# Nanobody design on a strand-rich face of the copper chaperone PCu(A)C

The surface covered by this nanobody was made mostly of β-strands, with a little adjoining loop, and mixed charged side chains with histidines, methionines and an isoleucine. It belonged to the copper chaperone PCu(A)C from Chromatiaceae. None of these nanobodies was made or assayed, so every structure and outcome here is a computed prediction.

Target sequence: MVSSDAAAADAATELDIATPYARAVPAGTPHSAAFMSITNQGTADRALVAATSPVAEAVELHTHQRDAGIMRMRQVERIELPAGTTVALAPGGLHLMLIGLSGALEADTTLPLTLTLDDGSQLELSVPVAAPVTGGSSPSAQ

Starting nanobody (VHH): QVQLQESGGGLVQPGGSLRLSCAASGTISKYSRMGWYRQAPGKERELVASILNEEFIDYAESVEGRFTISRDNVKNTLYLQMNSLKPEDTAMYYCRDRRTNSWGQGTQVTVSS

In silico complex, binder last:
Amino acid sequence: MVSSDAAAADAATELDIATPYARAVPAGTPHSAAFMSITNQGTADRALVAATSPVAEAVELHTHQRDAGIMRMRQVERIELPAGTTVALAPGGLHLMLIGLSGALEADTTLPLTLTLDDGSQLELSVPVAAPVTGGSSPSAQ
Amino acid sequence: QVQLQESGGGLVQPGGSLRLSCAASGTISKYSRMGWYRQAPGKERELVASILNEEFIDYAESVEGRFTISRDNVKNTLYLQMNSLKPEDTAMYYCRDRRTNSWGQGTQVTVSS
Repeated sequence: MVSSDAAAADAATELDIATPYARAVPAGTPHSAAFMSITNQGTADRALVAATSPVAEAVELHTHQRDAGIMRMRQVERIELPAGTTVALAPGGLHLMLIGLSGALEADTTLPLTLTLDDGSQLELSVPVAAPVTGGSSPSAQ
Repeated sequence: QVQLQESGGGLVQPGGSLRLSCAASGTISKYSRMGWYRQAPGKERELVASILNEEFIDYAESVEGRFTISRDNVKNTLYLQMNSLKPEDTAMYYCRDRRTNSWGQGTQVTVSS
């Protein structure tokens, strides 16, 4: 159970989000992914524990893991954000999986995304939707 | 809030099998990840397996190949088929609905010769 009442040192106020984007997909595609760089500018270790968006039925925290030479996605319960560090959510690594999309994600639009930190505080983002970048990793992250 | 109730635990010999069930009191969204967790005496609760759908299933390394998670969205029921049981699998097993962070009361699995 996360606490939502810790106003004076909210984790959300200590994070800097850089280069957020979500991958454009046509209508009928069941999922997509979102990426960003997260810098914890505070002195306490934090963690991302949940995310939501009205464009998806669920948003899950995922990573890629190599098992016997095969890359596979794994859901994780949290993404650690150590104090003073930058954690990348990027193709081929940690990412947010948008599951059960209500429609297309069109390039050059934005989507709302709410991140929930381990102290219950929330960070609301307007995430640009972009065409996939060349040289990306697995298709589920592209 | 959804109420979750586990069943199917018990005492079994090493190498044996058990099938756990978790019944939900209402509809669970097919987009909510459900999971089985376990807690052995003196240890922290750990993930055993989780499922969103057949495309998104995760297993703990210690149980992969021996346990199979499945769900029936019509019956709102989660299952765990446990084969080739070992004494190390002895624990209280809990069902979880991740979207609502709802937990069942647990069912005991004891693997002992």

Residues are numbered sequentially along each chain, without antibody numbering conventions. Replacements were always in the binder, and each variant was built from and compared with the incumbent, the best design up to that point.

## The binding loops and the target's glutamates

The first variant combined Tyr31Leu and Arg33Ala in CDR1 with Arg99Ile in CDR3, and was predicted to destabilize the complex greatly. In the starting design, binder Tyr31 lay against target Glu57, Ile99 and Gly100. Binder Arg33 formed a salt bridge with target Glu60 and touched Gln75, while binder Arg99 hydrogen-bonded to the backbone of target Glu57. Alanine and isoleucine side chains could supply neither polar interaction, although the variant had no reliable pose in which to check this.

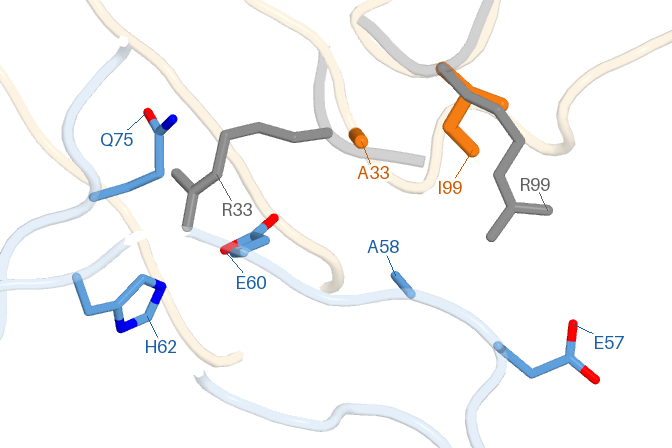
Arg99Ile and Arg33Ala are overlaid on the incumbent's pose near target Glu57, Glu60 and Gln75, with old side chains gray, new ones orange and target residues blue. Throughout, dashed lines are the polar contacts of just the one model drawn; a bond that most other predictions lack is treated as absent in the text.

Tyr31His, with Leu52Phe and Asp58Glu in CDR2, also brought a large predicted destabilization. Binder Leu52 had rested on target Ile99, and binder Asp58 had only grazed target Met73, Arg74 and Gln75. A smaller, more polar ring at 31 and a bulkier side chain at 52 may both have fitted the isoleucine poorly, but the new contacts could not be established.

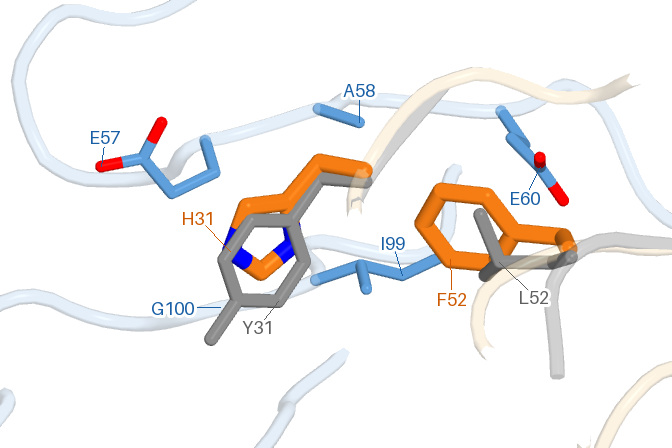
Tyr31His and Leu52Phe are superposed on the incumbent's pose beside target Glu57, Glu60 and Ile99.

Pairing Arg33Leu with Arg98His in CDR3 was predicted to destabilize the complex severely. Binder Arg98 had held target Glu77 through a salt bridge and a backbone hydrogen bond. Leucine is uncharged and histidine is mostly neutral, so the variant probably lost its charge pairs with both Glu60 and Glu77. Its placement on the target was uncertain.

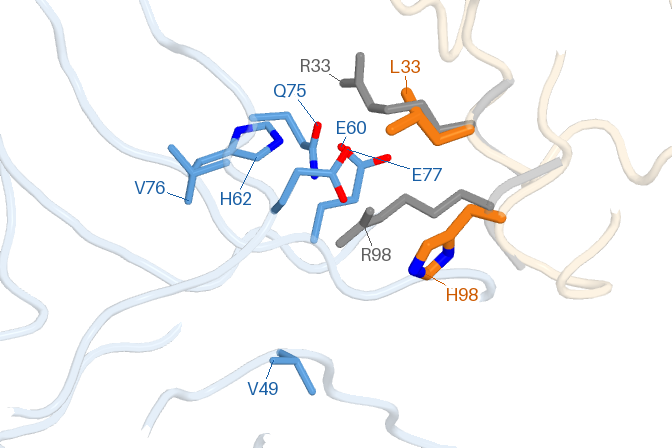
Arg98His and Arg33Leu are mapped onto the incumbent's pose near target Glu60, Gln75 and Glu77.

Ser29Pro in CDR1 together with Arg98Lys was predicted to stabilize the complex, and this variant became the incumbent. Binder Lys98 kept the salt bridge to target Glu77 without arginine's backbone hydrogen bond, and binder Asp58 gained a hydrogen bond to the backbone of target Gln75. Position 29 made no steady contact before or after. Proline may have stiffened the loop, but the two effects could not be separated.

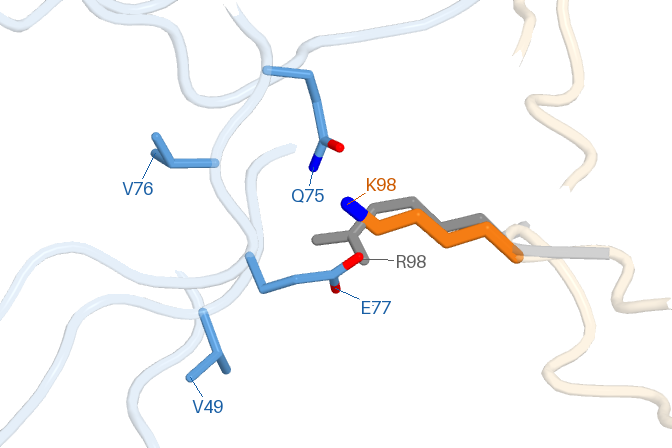
Arg98Lys is shown beside target Gln75, Val76 and Glu77.

Arg33Lys, Glu55Tyr and Arg96Asn were together predicted to be strongly destabilizing, and left no dependable pose. Binder Glu55, in CDR2, had just brushed target His31, while Arg96, in CDR3, had made a second salt bridge to target Glu77. Asparagine removed that charge. Lysine kept the charge at 33, but may have lacked the reach and broad hydrogen-bonding tip that arginine offered target Glu60.

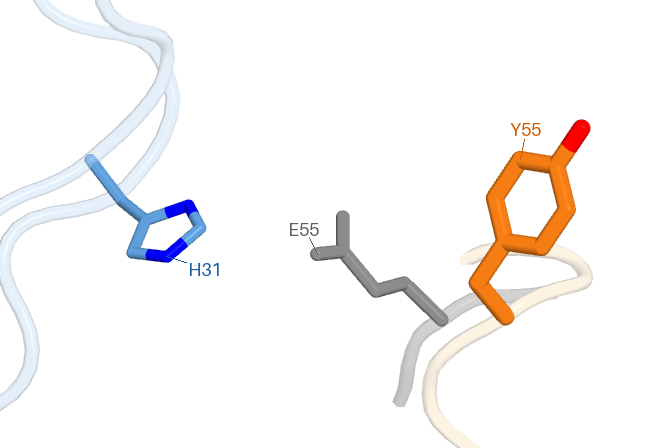
Glu55Tyr is laid onto the incumbent's pose next to target His31.

## CDR2 and the surface around target Ile99

For Leu52His with Tyr59Trp, the prediction was a much less stable complex, with uncertain contacts. Histidine put a polar ring where binder Leu52 had made a nonpolar contact with target Ile99. Binder Tyr59, also in CDR2, had used its backbone to hydrogen-bond to target Arg74. Tryptophan retains those backbone atoms, so any harm from it would presumably have come through bulk or loop shape.

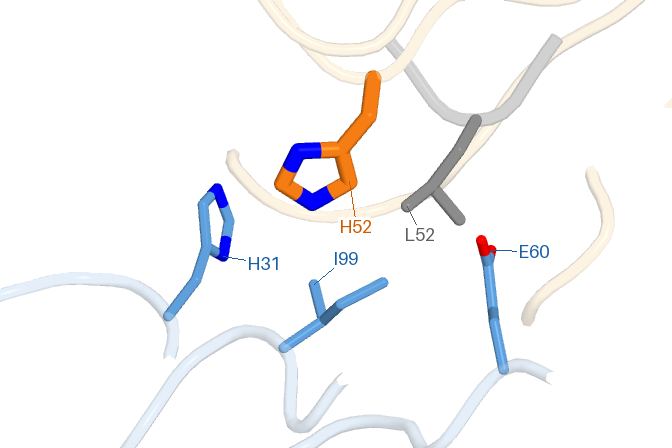
Leu52His is shown with target His31, Glu60 and Ile99.

The combination of Leu52Asn, Asp58Trp and Lys98His was predicted to destabilize the complex sharply. It set a polar amide at the contact with target Ile99, a large ring where binder Asp58 had bonded to the Gln75 backbone, and a weak base in place of Glu77's lysine partner. Any of these might have been costly, and the modelled pose was too doubtful to say more.

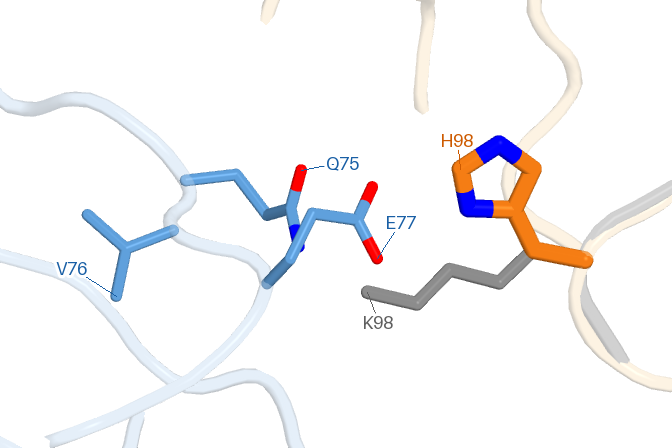
Lys98His is overlaid on the incumbent's pose by target Gln75, Val76 and Glu77.

Leu52Arg, Phe56Asn and Lys98Thr likewise produced a steep fall in predicted stability and no trustworthy pose. Binder Phe56, in CDR2, had nestled against target His62, Met97 and Ile99, a largely nonpolar patch suited to an aromatic ring. Asparagine and arginine would have brought groups that prefer water to this region, while threonine could not form a salt bridge with target Glu77.

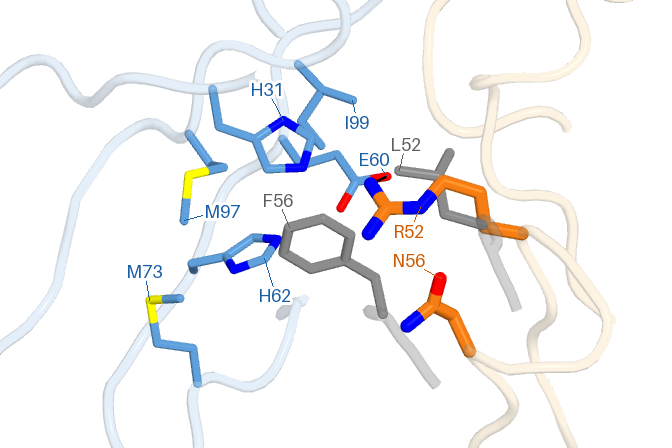
Phe56Asn and Leu52Arg appear among target His31, His62, Met73, Met97 and Ile99.

## CDR3 at target Glu77, and CDR2 along the strands

Lys98Arg with Asn101Asp was predicted to leave the stability of the complex essentially unchanged, so the incumbent stayed. Binder Arg98 preserved the salt bridge to target Glu77, packed against that residue and added a hydrogen bond to target Gln75. Binder position 101, in CDR3, had no lasting contact in either form. The extra interactions thus brought no net benefit in this pairing.

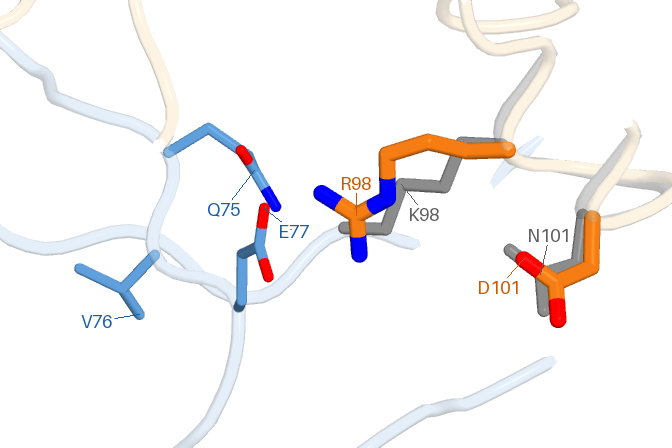
Lys98Arg and Asn101Asp are shown with target Gln75, Val76 and Glu77.

A variant carrying Leu52Val, Phe56Val and Tyr59Trp was predicted to destabilize the complex heavily. The valines preserved nonpolar character, but were probably too short to cover target Ile99, His62 and Met97 as leucine and phenylalanine had. This reading remained tentative, because the pose was unresolved and the tryptophan, at the backbone contact with target Arg74, could also have contributed.

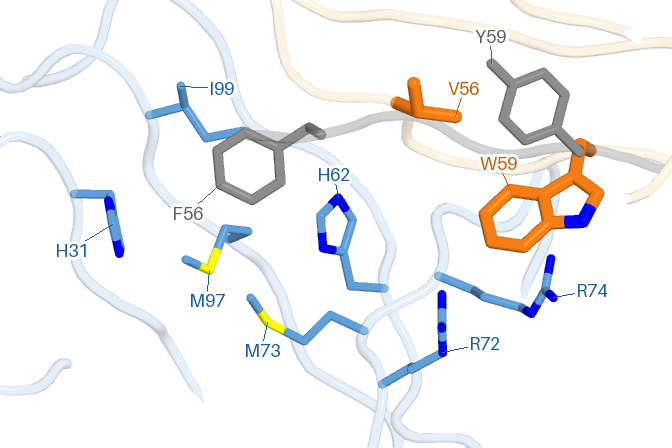
Phe56Val and Tyr59Trp are superposed on the incumbent's pose near target His62, Arg74, Met97 and Ile99.

With Leu52Ala, Tyr59Trp and Lys98Leu, the modelled complex was again greatly destabilized. Alanine removed most of the side chain that had met target Ile99, and leucine offered no charge to target Glu77. No credible pose emerged. Tyr59Trp had always been accompanied by a replacement at binder position 52, so its own effect remained unknown.

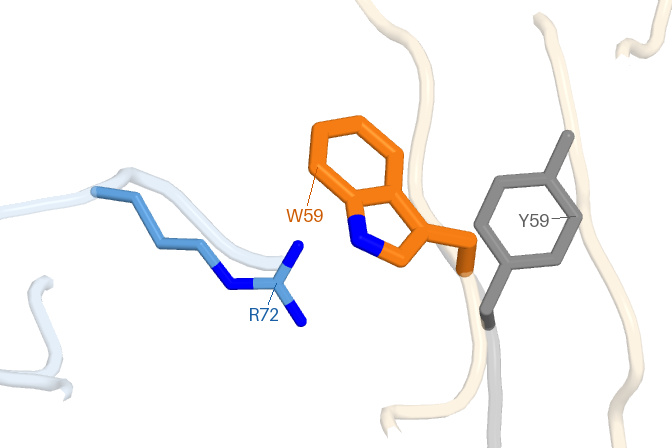
Tyr59Trp is shown near target Arg72.

Asn53Leu, Asp58Asn and Arg99Lys were predicted to stabilize the complex greatly, and all three passed into the new incumbent. Binder Asn58 kept the hydrogen bond to the backbone of target Gln75 and now also packed against Arg74 and Gln75. In CDR2, Leu53 lightly touched target His31 and Ile99, where asparagine had made no steady contact. Binder position 99 had none in either the previous incumbent or this variant.

Closer packing by CDR2 may have accounted for the gain, though no replacement was tried alone. Binder Arg96 meanwhile lost its salt bridge to target Glu77, which suggested that this second charge pair was dispensable.

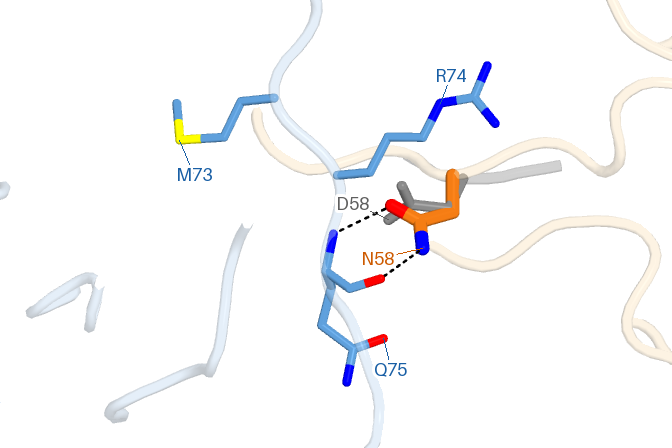
Asp58Asn is shown alongside target Met73, Arg74 and Gln75.

## CDR1 and CDR2 around target His31 and Glu60

Leu52Phe, Leu53Thr and Glu55Gly were predicted to destabilize the complex by a wide margin. In the incumbent, binder Leu52 touched both Glu60 and Ile99 of the target, and binder Glu55 hydrogen-bonded to target His31. Glycine removed that bonding side chain, threonine shortened the lightly touching residue at 53, and phenylalanine may have crowded its site. The variant could not be placed with confidence.

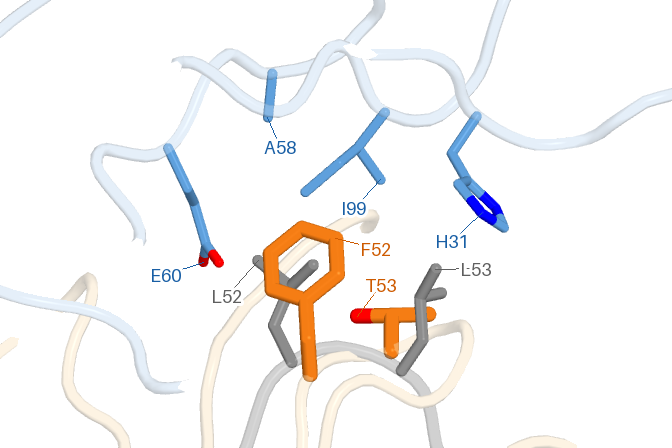
Leu52Phe and Leu53Thr are shown among target His31, Glu60 and Ile99.

The chemically conservative set Arg33Lys, Leu52Met and Phe56Tyr gave a large predicted destabilization and an ill-defined pose. Binder Phe56 by now contacted target His31, His62, Met73, Met97 and Ile99, which may have left little room for a hydroxyl. Lysine and methionine preserved charge and hydrophobicity respectively, but altered the shapes presented to target Glu60 and Ile99.

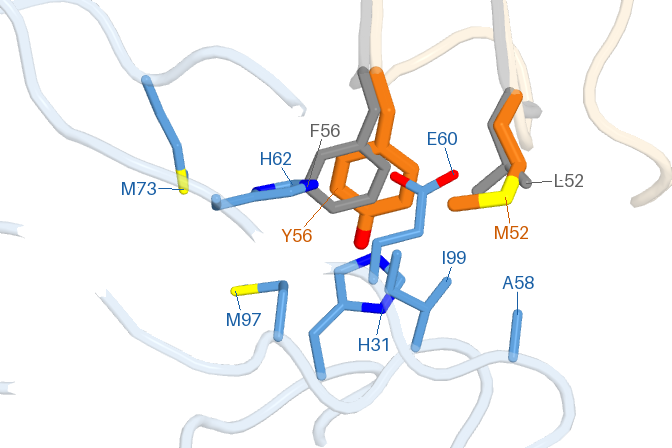
Phe56Tyr and Leu52Met are mapped onto the incumbent's pose beside target Glu60, His62, Met73, Met97 and Ile99.

Tyr31Asp plus Arg33Phe was predicted to make the complex far less stable. Aspartate replaced the ring covering target Glu57, Ile99 and Gly100 with a small acid that Glu57 might repel. Phenylalanine removed the positive partner of target Glu60. Both changes plausibly clashed with this acidic stretch, although no firm pose was available to show it.

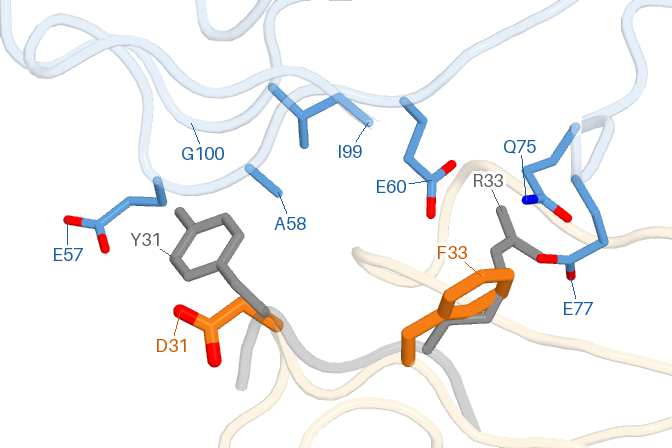
Tyr31Asp and Arg33Phe are laid onto the incumbent's pose near target Glu57, Glu60, Ile99 and Gly100.

A major predicted destabilization also followed Arg33Glu, Phe56Tyr and Tyr59Gly, whose contacts could not be resolved. Reversing the charge at binder position 33 would have turned attraction to target Glu60 into repulsion, and tyrosine again added a hydroxyl at the nonpolar patch. Binder Tyr59 now only skimmed target Arg74, but glycine could have loosened the surrounding backbone.

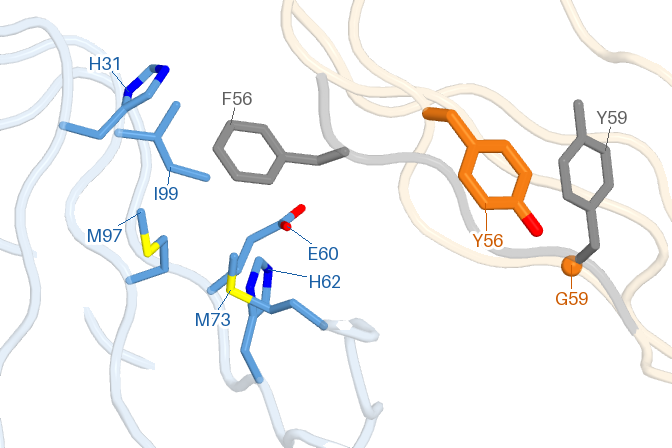
Phe56Tyr and Tyr59Gly are overlaid on the incumbent's pose with target His62, Met73, Met97 and Ile99.

Tyr31Leu with Leu52Phe was predicted to be highly destabilizing, with no convincing pose. Both original binder residues had touched target Ile99, and the replacements effectively exchanged the places of an aromatic ring and a leucine. The pair remained nonpolar, so the result suggested that shape at each position mattered as well as hydrophobicity.

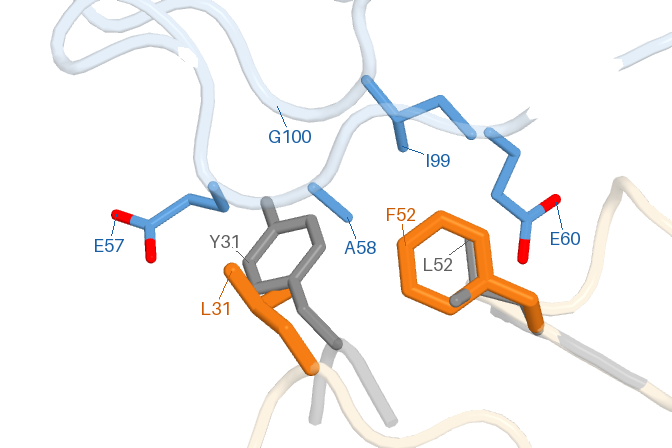
Tyr31Leu and Leu52Phe are superposed on the incumbent's pose near target Glu57, Glu60, Ile99 and Gly100.

## The target segment from Arg74 to Glu77

Asn58Asp and Lys98Arg restored two starting residues and were predicted to destabilize the complex greatly. The contacts did not explain this: binder Asp58 still packed against target Arg74 and Gln75 and bonded to the Gln75 backbone, and Arg98 still paired with target Glu77. Since Lys98Arg had appeared earlier in a variant with little predicted effect, the charge at 58 was the likelier cause, although the two backgrounds differed.

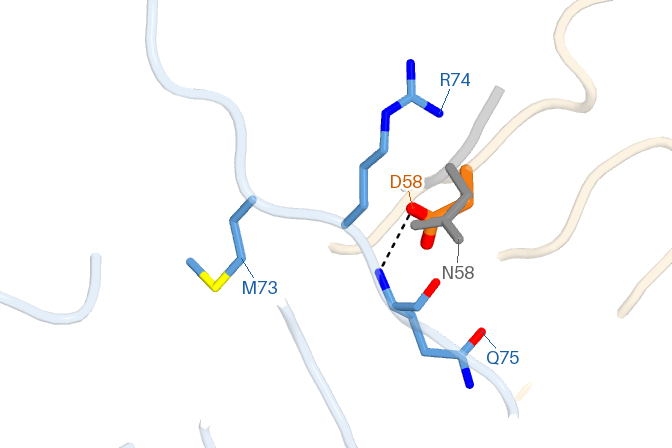
Asn58Asp is shown next to target Met73, Arg74 and Gln75.

## The complete interface

The best design overall carried Ser29Pro, Asn53Leu, Asp58Asn, Arg98Lys and Arg99Lys. It was predicted to form a far more stable complex than the starting nanobody, and its modelled interface was of moderate confidence.

Final nanobody: QVQLQESGGGLVQPGGSLRLSCAASGTIPKYSRMGWYRQAPGKERELVASILLEEFINYAESVEGRFTISRDNVKNTLYLQMNSLKPEDTAMYYCRDKKTNSWGQGTQVTVSS

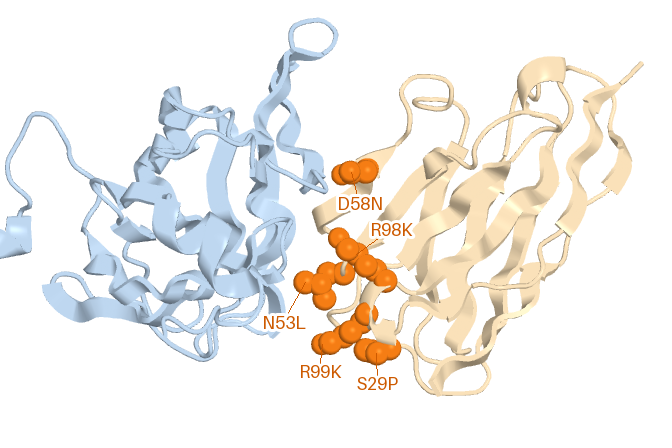
The whole final complex is shown with the target pale blue, the binder pale orange and side chains that differ from the start as orange spheres.

The predictions favored a nonpolar center with charge pairs around it. At the center, binder Tyr31, Leu52 and Phe56 all met target Ile99, with Phe56 extending across the neighboring histidines and methionines. Binder Arg33 paired with target Glu60, and position 98 appeared to need a positive charge for target Glu77, with lysine in the best design. Framework Glu64, which was never varied, paired with target Arg72 and Arg74 despite lying near target Asp67. Binder Glu55 hydrogen-bonded to target His31, and the favored design had neutral asparagine at 58, against the Gln75 backbone, and leucine at 53.

Because replacements always came in groups, these preferences were inferences. The predictions argued against removing the charge at 98, replacing Arg33 even with lysine, returning an acid to 58 in the final design, or changing the size or polarity of Tyr31, Leu52 and Phe56.